Mutating a minibinder against a Methanoplanus C_GCAxxG_C_C family protein

The surface this binder covers is built from helices, with isoleucines and small polar residues set among charged ones. It belongs to the target, a C_GCAxxG_C_C family protein from Methanoplanus, possibly shown here as a single domain.

Target sequence: MIKDITDITGKAEHALKNFSAGYNCAQSVLSAFTEDFGIKEEDAINYATGFGSGMATGRICGVCTGAVMAAGLYTAKIPDIKERKKEAYRLSKEFQKRFEETHGATDCIDLLGYDHTDPKEEEKQPVEKRPKTVCRKFIRSAVIILSEIIEEDKKRKADMTLFQSEH

Starting binder, 81 residues: MSERERRIIEIIYVIAFRILLRVMRRIRAVSEAEERFERRNPGDNSRRARRARRRFRRAIRRLRRIKDILSAYVDRLEALL

A model of the two together, with the target as the first chain:
């Protein structure tokens, strides 16, 4: 329990450190999970570059796209591609549902309350409403939400294996 | 704020946030059970159906109160980080 909490805080701090260094939300969230799944952080960051800022359109938030990519890495060890897709989609849906339940939306424009892909709109905002400030809590919450989903999935699968071996 | 204090607050934040998430999932589960009840019992105004609806409402109200308290606490912790 305490080791799990410490691991999650470490992931969140790692993601936020990357965000402070100039990486986008998707790069930042994905980077928190690369060590767990045996991926070089540099490669993951490079793959995620285009997924920030609602994939440049202000739509789905980069923390969601980053989390979905991390869920894909988590399921990558499933050998059957039909099962792998089914599990990756299930985790992606659950992440987005929990994120929306927590924050009220999944799209950047709805989360921020303005179109941040327009530099003139962003420059009008006070510092505390700009993405570099506001998105820190979304990054932290995304790391927590995905970590919990993965922990639950591992526990569910472990319980199924034990149940099947007893029967 | 000291580094030790920040670390403690981050741990408490994660714990509280995870509890909040579990409460939200419970609210969703009760809401979905209520929706299934209405689909299976369209237009049912019997005493049994009214009692079931009151149970759903009561459960959701209790969980929402807990959610509001936890959400406010999580917000205060987040403001410190």
């Amino acid at each position: 329990m305490i080791k799990d909490i410490t691991d999650i805080t470490g992931k969140a701090e790692h993601a936020l450190k990357n965000f402070s260094a100039g990486y986008n939300c998707a790069q930042s969230v994905l980077s928190a999970f690369t060590e767990d799944f045996g991926i070089k952080e540099e490669d993951a960051i490079n793959y995620a570059t285009g997924f920030g800022s609602g994939m440049a359109t202000g739509r789905i938030c980069g923390v969601c796209t980053g989390a979905v990519m991390a869920a894909g890495l988590y399921t990558a060890k499933i050998p059957d591609i039909k099962e792998r897709k089914k599990e990756a989609y299930r985790l992606s849906k659950e992440f987005q549902k929990r994120f929306e339940e927590t924050h009220g939306a999944t799209d950047c424009i709805d989360l921020l309350g303005y179109d941040h892909t327009d530099p003139k709109e962003e420059e009008k905002q006070p510092v505390e409403k700009r993405p570099k400030t506001v998105c820190r809590k979304f990054i932290r919450s995304a790391v927590i939400i995905l970590s919990e989903i993965i922990e639950e999935d591992k526990k569910r699968k472990a319980d199924m294996t034990l149940f099947q071996s007893e029967h | 704020m000291s580094e030790r204090e920040r670390r403690i607050i981050e741990i408490i934040y994660v714990i509280a946030f995870r509890i909040l998430l579990r409460v939200m999932r419970r609210i969703r589960a009760v809401s979905e059970a209520e929706e299934r009840f209405e689909r299976r019992n369209p237009g049912d105004n019997s005493r049994r159906a009214r009692r079931a609806r009151r149970r759903f409402r009561r459960a959701i109200r209790r969980l929402r109160r807990i959610k509001d308290i936890l959400s406010a606490y999580v917000d205060r912790l987040e403001a410190l980080l």

Every structure and change in binding described here is computed, and none is measured. Each round mutates the reference, meaning the best design so far. Mutated positions are the binder's and lie in its first helix unless noted.

Problem 1. If we introduce R to F at position 18 and E to L at position 78, in the second helix, should we expect improvement?

Solution. No, expect no meaningful change. Position 18 trades salt bridges with target E148 and E151 for packing against I144 and E148. Position 78 gives up its bridge to target R140, which binder E10 takes over. Gains may offset losses, and the reference stays.

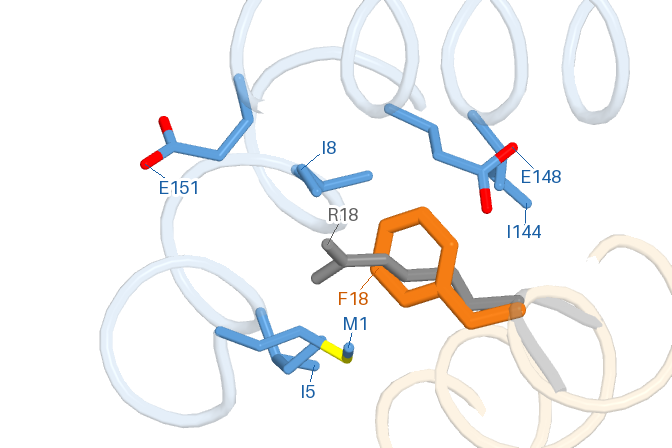
R to F at position 18, with the old side chain gray, the new one orange and target residues, including I5, I8, I144, E148 and E151, blue. These views use one predicted model apiece and draw its polar contacts as dashes; some don't hold up in repeat predictions, and the text doesn't count them.

Problem 2. Quick check on Y to L at position 13: gain, loss, or wash?

Solution. A predicted loss. Tyrosine lies against target R140 and I144, while leucine reaches only R140, and nearby binder residues lose contact with target I5 and I145. The longer, aromatic side chain probably spans this site better.

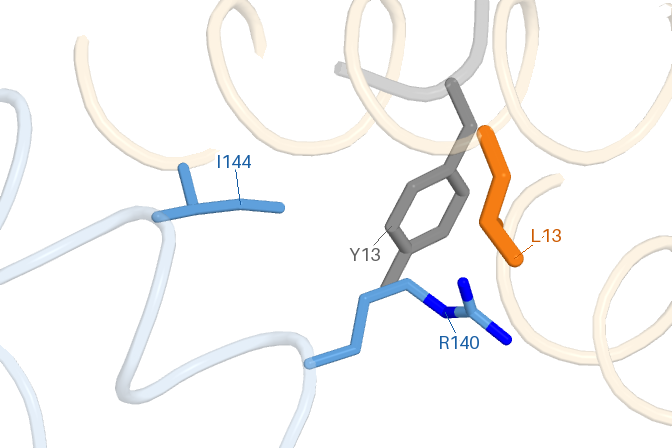
Y to L at position 13, with target R140 and I144.

Problem 3. True or false: F to L at position 17 strengthens predicted binding.

Solution. False; predicted binding weakens. Phenylalanine touches target T102, S141, I144 and I145, but leucine keeps only S141 and I144, which suggests it fills the site less well.

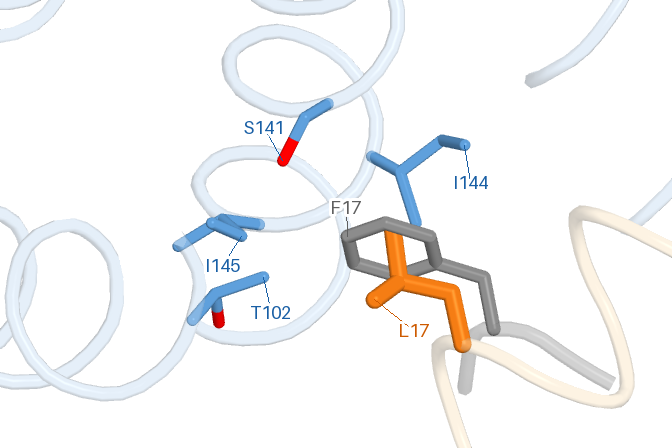
F to L at position 17, with target T102, S141, I144 and I145.

Problem 4. Should we expect improvement from R to W at position 25 and E to K at position 78?

Solution. No, expect a large decline. Tryptophan still rests against target R98 but cannot replace arginine's salt bridges to target E148 and E152. Lysine reverses the charge at 78 and loses the bridge to target R140. Lost charge pairing at either site could be responsible.

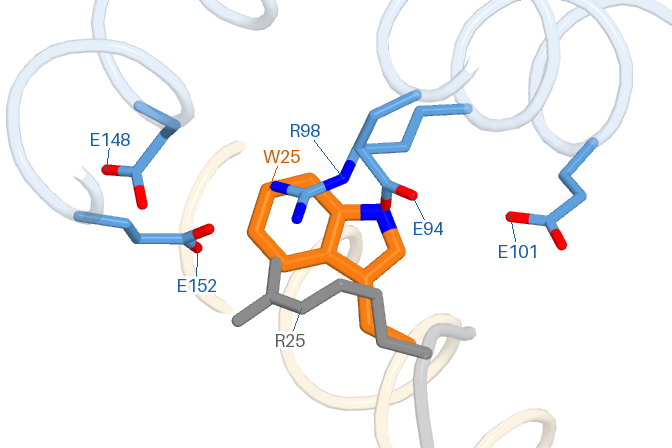
R to W at position 25, with target R98, E148 and E152.

Problem 5. Quick check on F to I at position 17: gain, loss, or wash?

Solution. A predicted loss. Isoleucine keeps target I144 but lets go of T102, S141 and I145. Its branched shape seems a poor substitute for a flat ring, although both are hydrophobic.

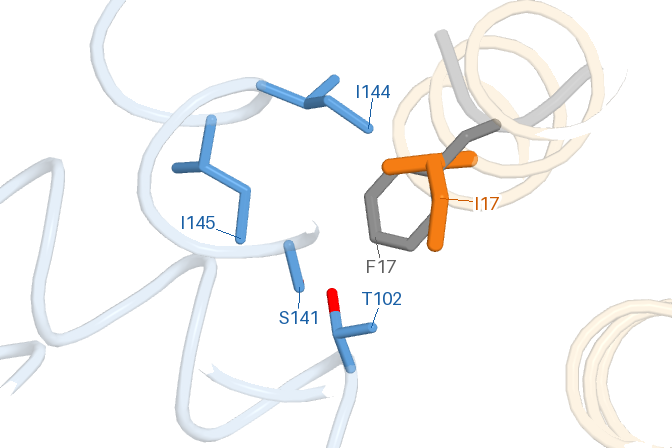
F to I at position 17, with target T102, S141, I144 and I145.

Problem 6. True or false: E to P at position 10 strengthens predicted binding.

Solution. False; predicted binding is essentially unchanged. Proline removes a negative charge near target E13 but only grazes that residue and T9, and binder E78 loses its bridge to target R140. Relief from repulsion may be cancelled by proline's poor fit in helices. The starting design remains the reference.

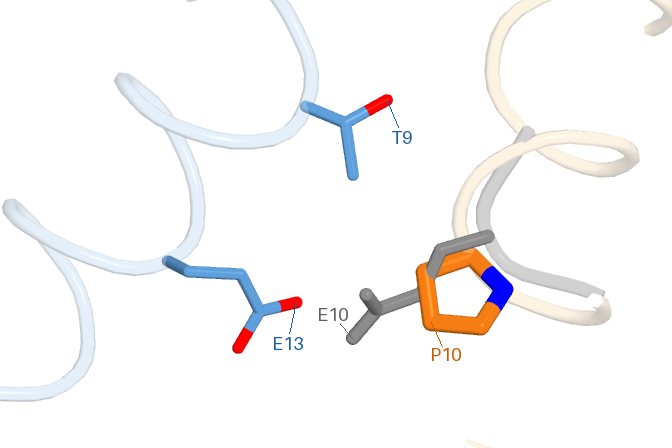
E to P at position 10, with target T9 and E13.

Problem 7. If we introduce R to Y at position 25 and R to Q at position 28, should the binder improve?

Solution. No, expect a steep decline. Position 25 loses its salt bridges to target E148 and E152. Position 28 exchanges bridges to target E94 and E101 for a hydrogen bond to E101. These glutamates appear to favor positive partners, despite the target's nearby K97 and R98.

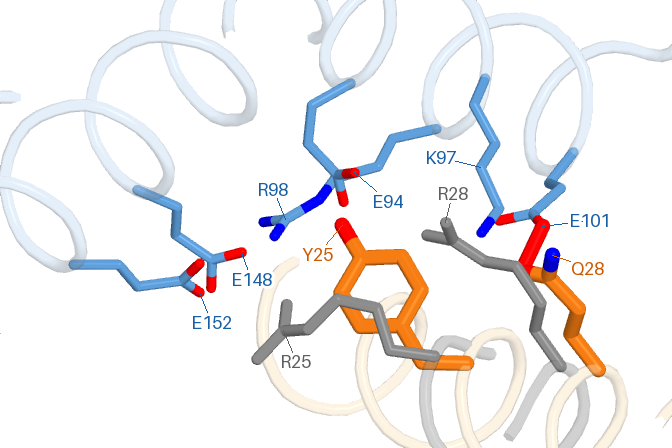
R to Y at position 25 and R to Q at position 28, with target E94, E101, E148 and E152.

Problem 8. Quick check on F to H at position 17: gain, loss, or wash?

Solution. A predicted gain. Histidine loses phenylalanine's contact with target T102 but preserves the packing against S141, I144 and I145 and adds a hydrogen bond to S141. A compact polar ring plausibly suits a hydroxyl set among isoleucines. This design becomes the reference.

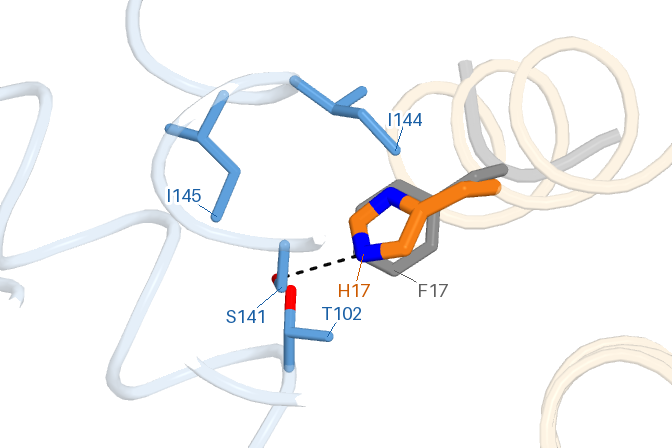
F to H at position 17, with target T102, S141, I144 and I145.

Problem 9. True or false: I to V at positions 11 and 15, with Y to F at position 13, strengthens predicted binding.

Solution. False; predicted binding weakens. The valines still touch target I5, and phenylalanine keeps tyrosine's partners, target R140 and I144. Each side chain is a little smaller, but the contacts do not explain the decline.

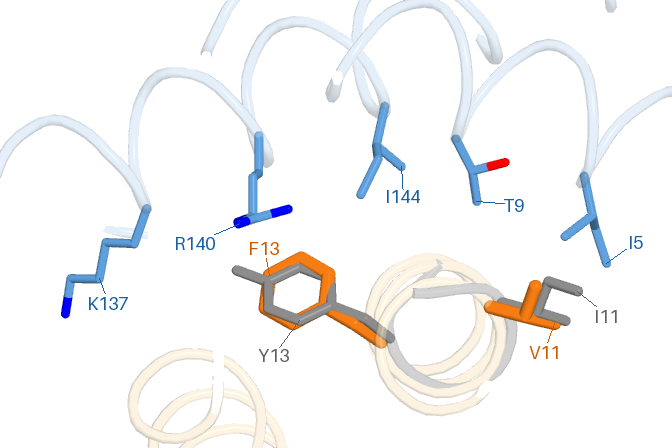
Y to F at position 13 and I to V at position 11, with target I5, R140 and I144.

Problem 10. Should we expect improvement from E to Q at position 10, I to T at position 12 and R to L at position 18?

Solution. Yes, improvement is expected. Glutamine replaces a like charge beside target E13 with a hydrogen bond to it. Leucine swaps salt bridges to target E148 and E151 for packing against I144 and E148. Position 12 makes no lasting target contact before or after. The credit cannot be divided, and all three mutations enter the reference.

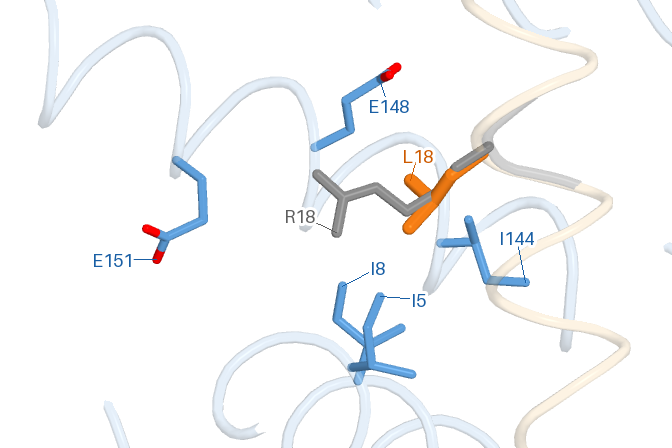
R to L at position 18, with target I144, E148 and E151.

Problem 11. Quick check on H to Y at position 17, L to A at position 20 and E to Q at position 78: gain, loss, or wash?

Solution. A large predicted loss. Tyrosine hydrogen-bonds to target H103 and S141 but loses I145. Alanine gives up a faint contact with target T102, and glutamine reduces the salt bridge with target R140 to a hydrogen bond. The larger ring may fit poorly, though its effect is not isolated.

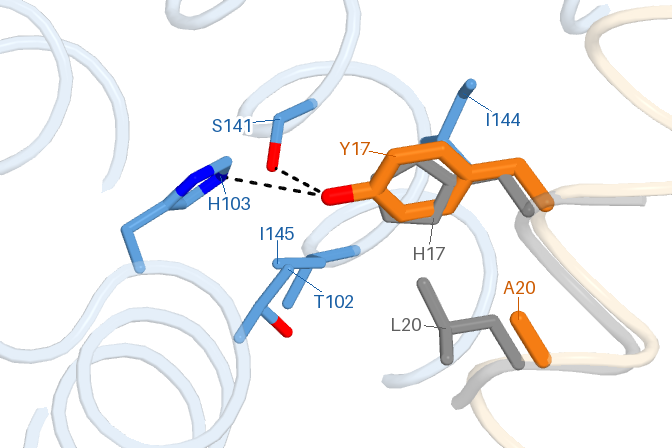
H to Y at position 17 and L to A at position 20, with target T102, H103, S141 and I145.

Problem 12. True or false: combining L to Q at position 21, R to G at position 25 and R to K at position 28 strengthens predicted binding.

Solution. False; predicted binding weakens. Glutamine gains a hydrogen bond to target T102, but glycine loses every steady contact at 25. Lysine stays near target K97 without arginine's bridges to E94 and E101, so positive charge alone may not suffice at 28.

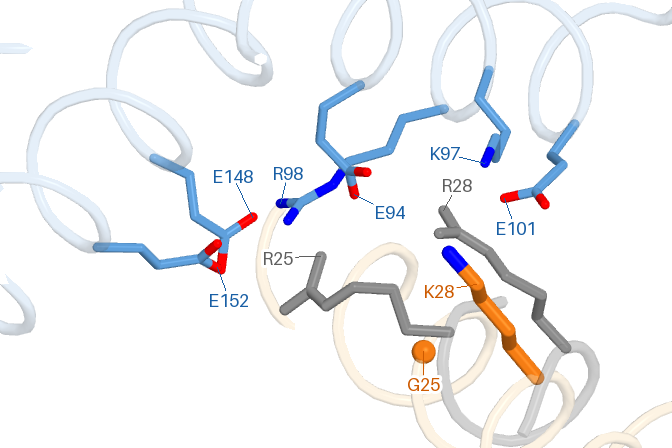
R to K at position 28 and R to G at position 25, with target E94, K97, E101, E148 and E152.

Problem 13. If we introduce Q to E at position 10 and V to E at position 14, should the binder improve?

Solution. No, expect a large decline. Valine sits among target I5, I8, T9 and I144. Glutamate there hydrogen-bonds to T9 but loses I5 and puts a charge in a mostly oily patch, which is probably costly. Position 10 again brings a like charge near target E13 and takes the bridge with target R140 from binder E78.

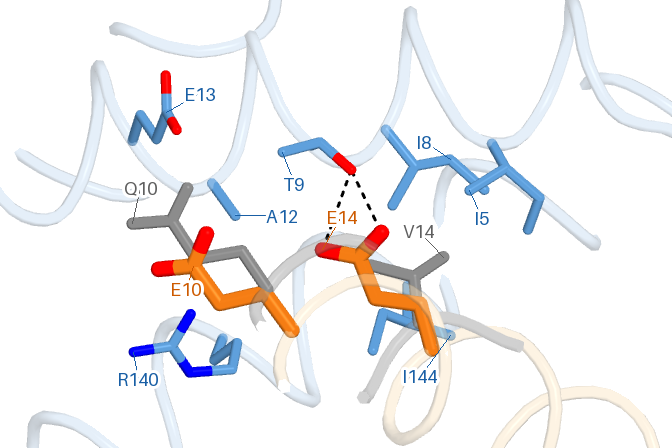
V to E at position 14 and Q to E at position 10, with target I5, I8, T9, E13, R140 and I144.

Problem 14. Quick check on L to G at position 21 and M to N at position 24: gain, loss, or wash?

Solution. A predicted gain. Glycine gives up leucine's packing against target I145 and E148. Asparagine keeps methionine's contact with target E101 and adds a hydrogen bond to T102, while binder K67, in the second helix, now bonds to the backbone of target E101. Less bulk may let these polar contacts form. Both mutations join the reference.

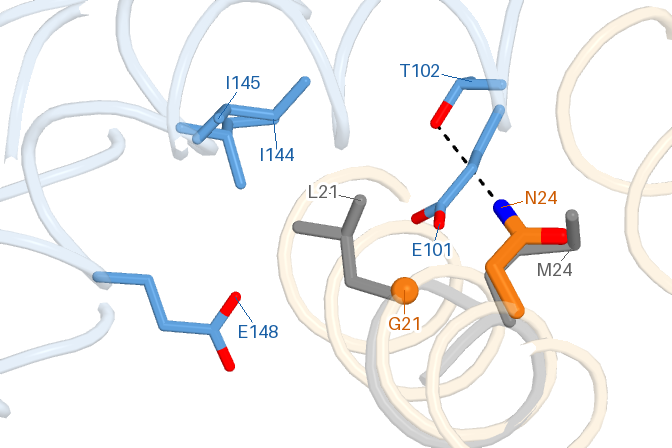
M to N at position 24 and L to G at position 21, with target E101, T102, I145 and E148.

Problem 15. True or false: R to E at position 25 with K to E at position 67 strengthens predicted binding.

Solution. False; predicted binding weakens. Position 25 loses its bridges to target E148 and E152, position 67 its bond to the backbone of target E101, and binder N24 its bond to target T102. Negative charges seem ill suited to this glutamate-rich region.

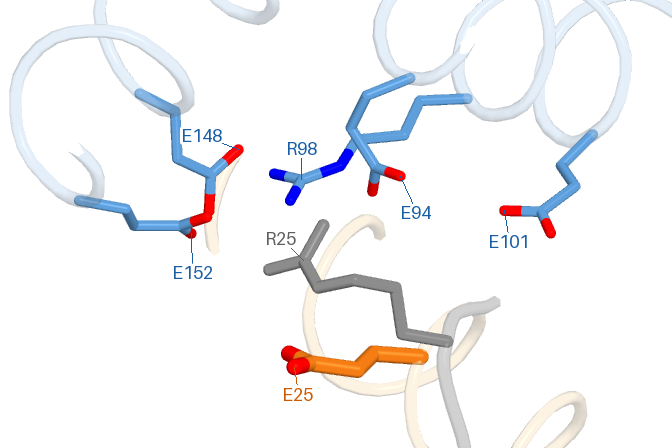
R to E at position 25, with target R98, E148 and E152.

Problem 16. Should we expect improvement from Y to D at position 13, N to H at position 24 and R to W at position 28?

Solution. No, expect a sharp decline. Aspartate pairs with target R140 but abandons I144. Histidine shifts the hydrogen bond at 24 from target T102 to the E101 backbone, and tryptophan forfeits the bridges to target E94 and E101. Binder H17 also loses its bond to target S141, so the damage may have several sources.

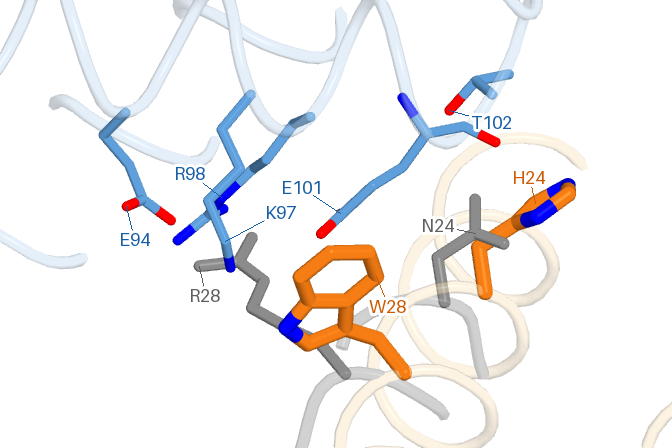
R to W at position 28 and N to H at position 24, with target E94, K97, E101 and T102.

Problem 17. Quick check on R to L at position 7 and I to L at position 11: gain, loss, or wash?

Solution. A predicted wash. Position 7 loses glancing contacts with target T6 and T9, while position 11 settles more firmly against target I5 and T9. Both may be too peripheral to matter much, and the reference stays.

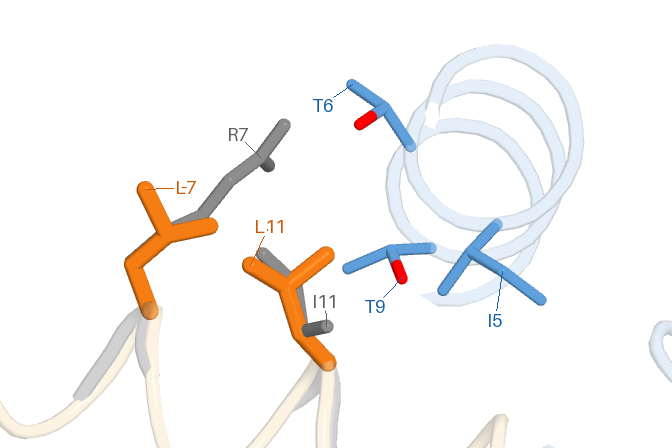
I to L at position 11 and R to L at position 7, with target I5, T6 and T9.

The best design overall comes from round 14. It carries Q10, T12, H17, L18, G21 and N24, is predicted to bind far better than the start, and has a confidently modelled interface.

Final binder: MSERERRIIQITYVIAHLILGRVNRRIRAVSEAEERFERRNPGDNSRRARRARRRFRRAIRRLRRIKDILSAYVDRLEALL

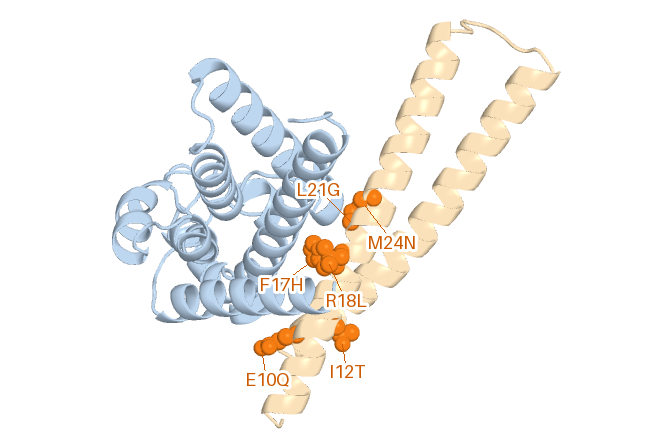
The final complex, with the target pale blue, the binder pale orange and side chains that differ from the start as orange spheres.

The predictions favor a binder whose first helix combines hydrophobic packing with well-placed polar groups. Binder Y13 spans target R140 and I144, while nonpolar V14, I15 and L18 cover the patch formed by target I5, I8 and I144. Position 17 does best with a compact ring that reaches target I145 and hydrogen-bonds to S141, and histidine there is the only gain traced to a single mutation.

They also favor arginines at binder positions 25 and 28 to meet the target's glutamates, supported from the second helix by K67 near target E101 and E78 near target R140. Neutral amides at 10 and 24 and glycine at 21 belong to improved designs, though each arrives with other mutations. The changes to avoid are aliphatic replacements at 17 and smaller side chains at 13, and, judging from combined mutations, tyrosine at 17, a negative charge at 14 and loss of the arginine at 25 or 28.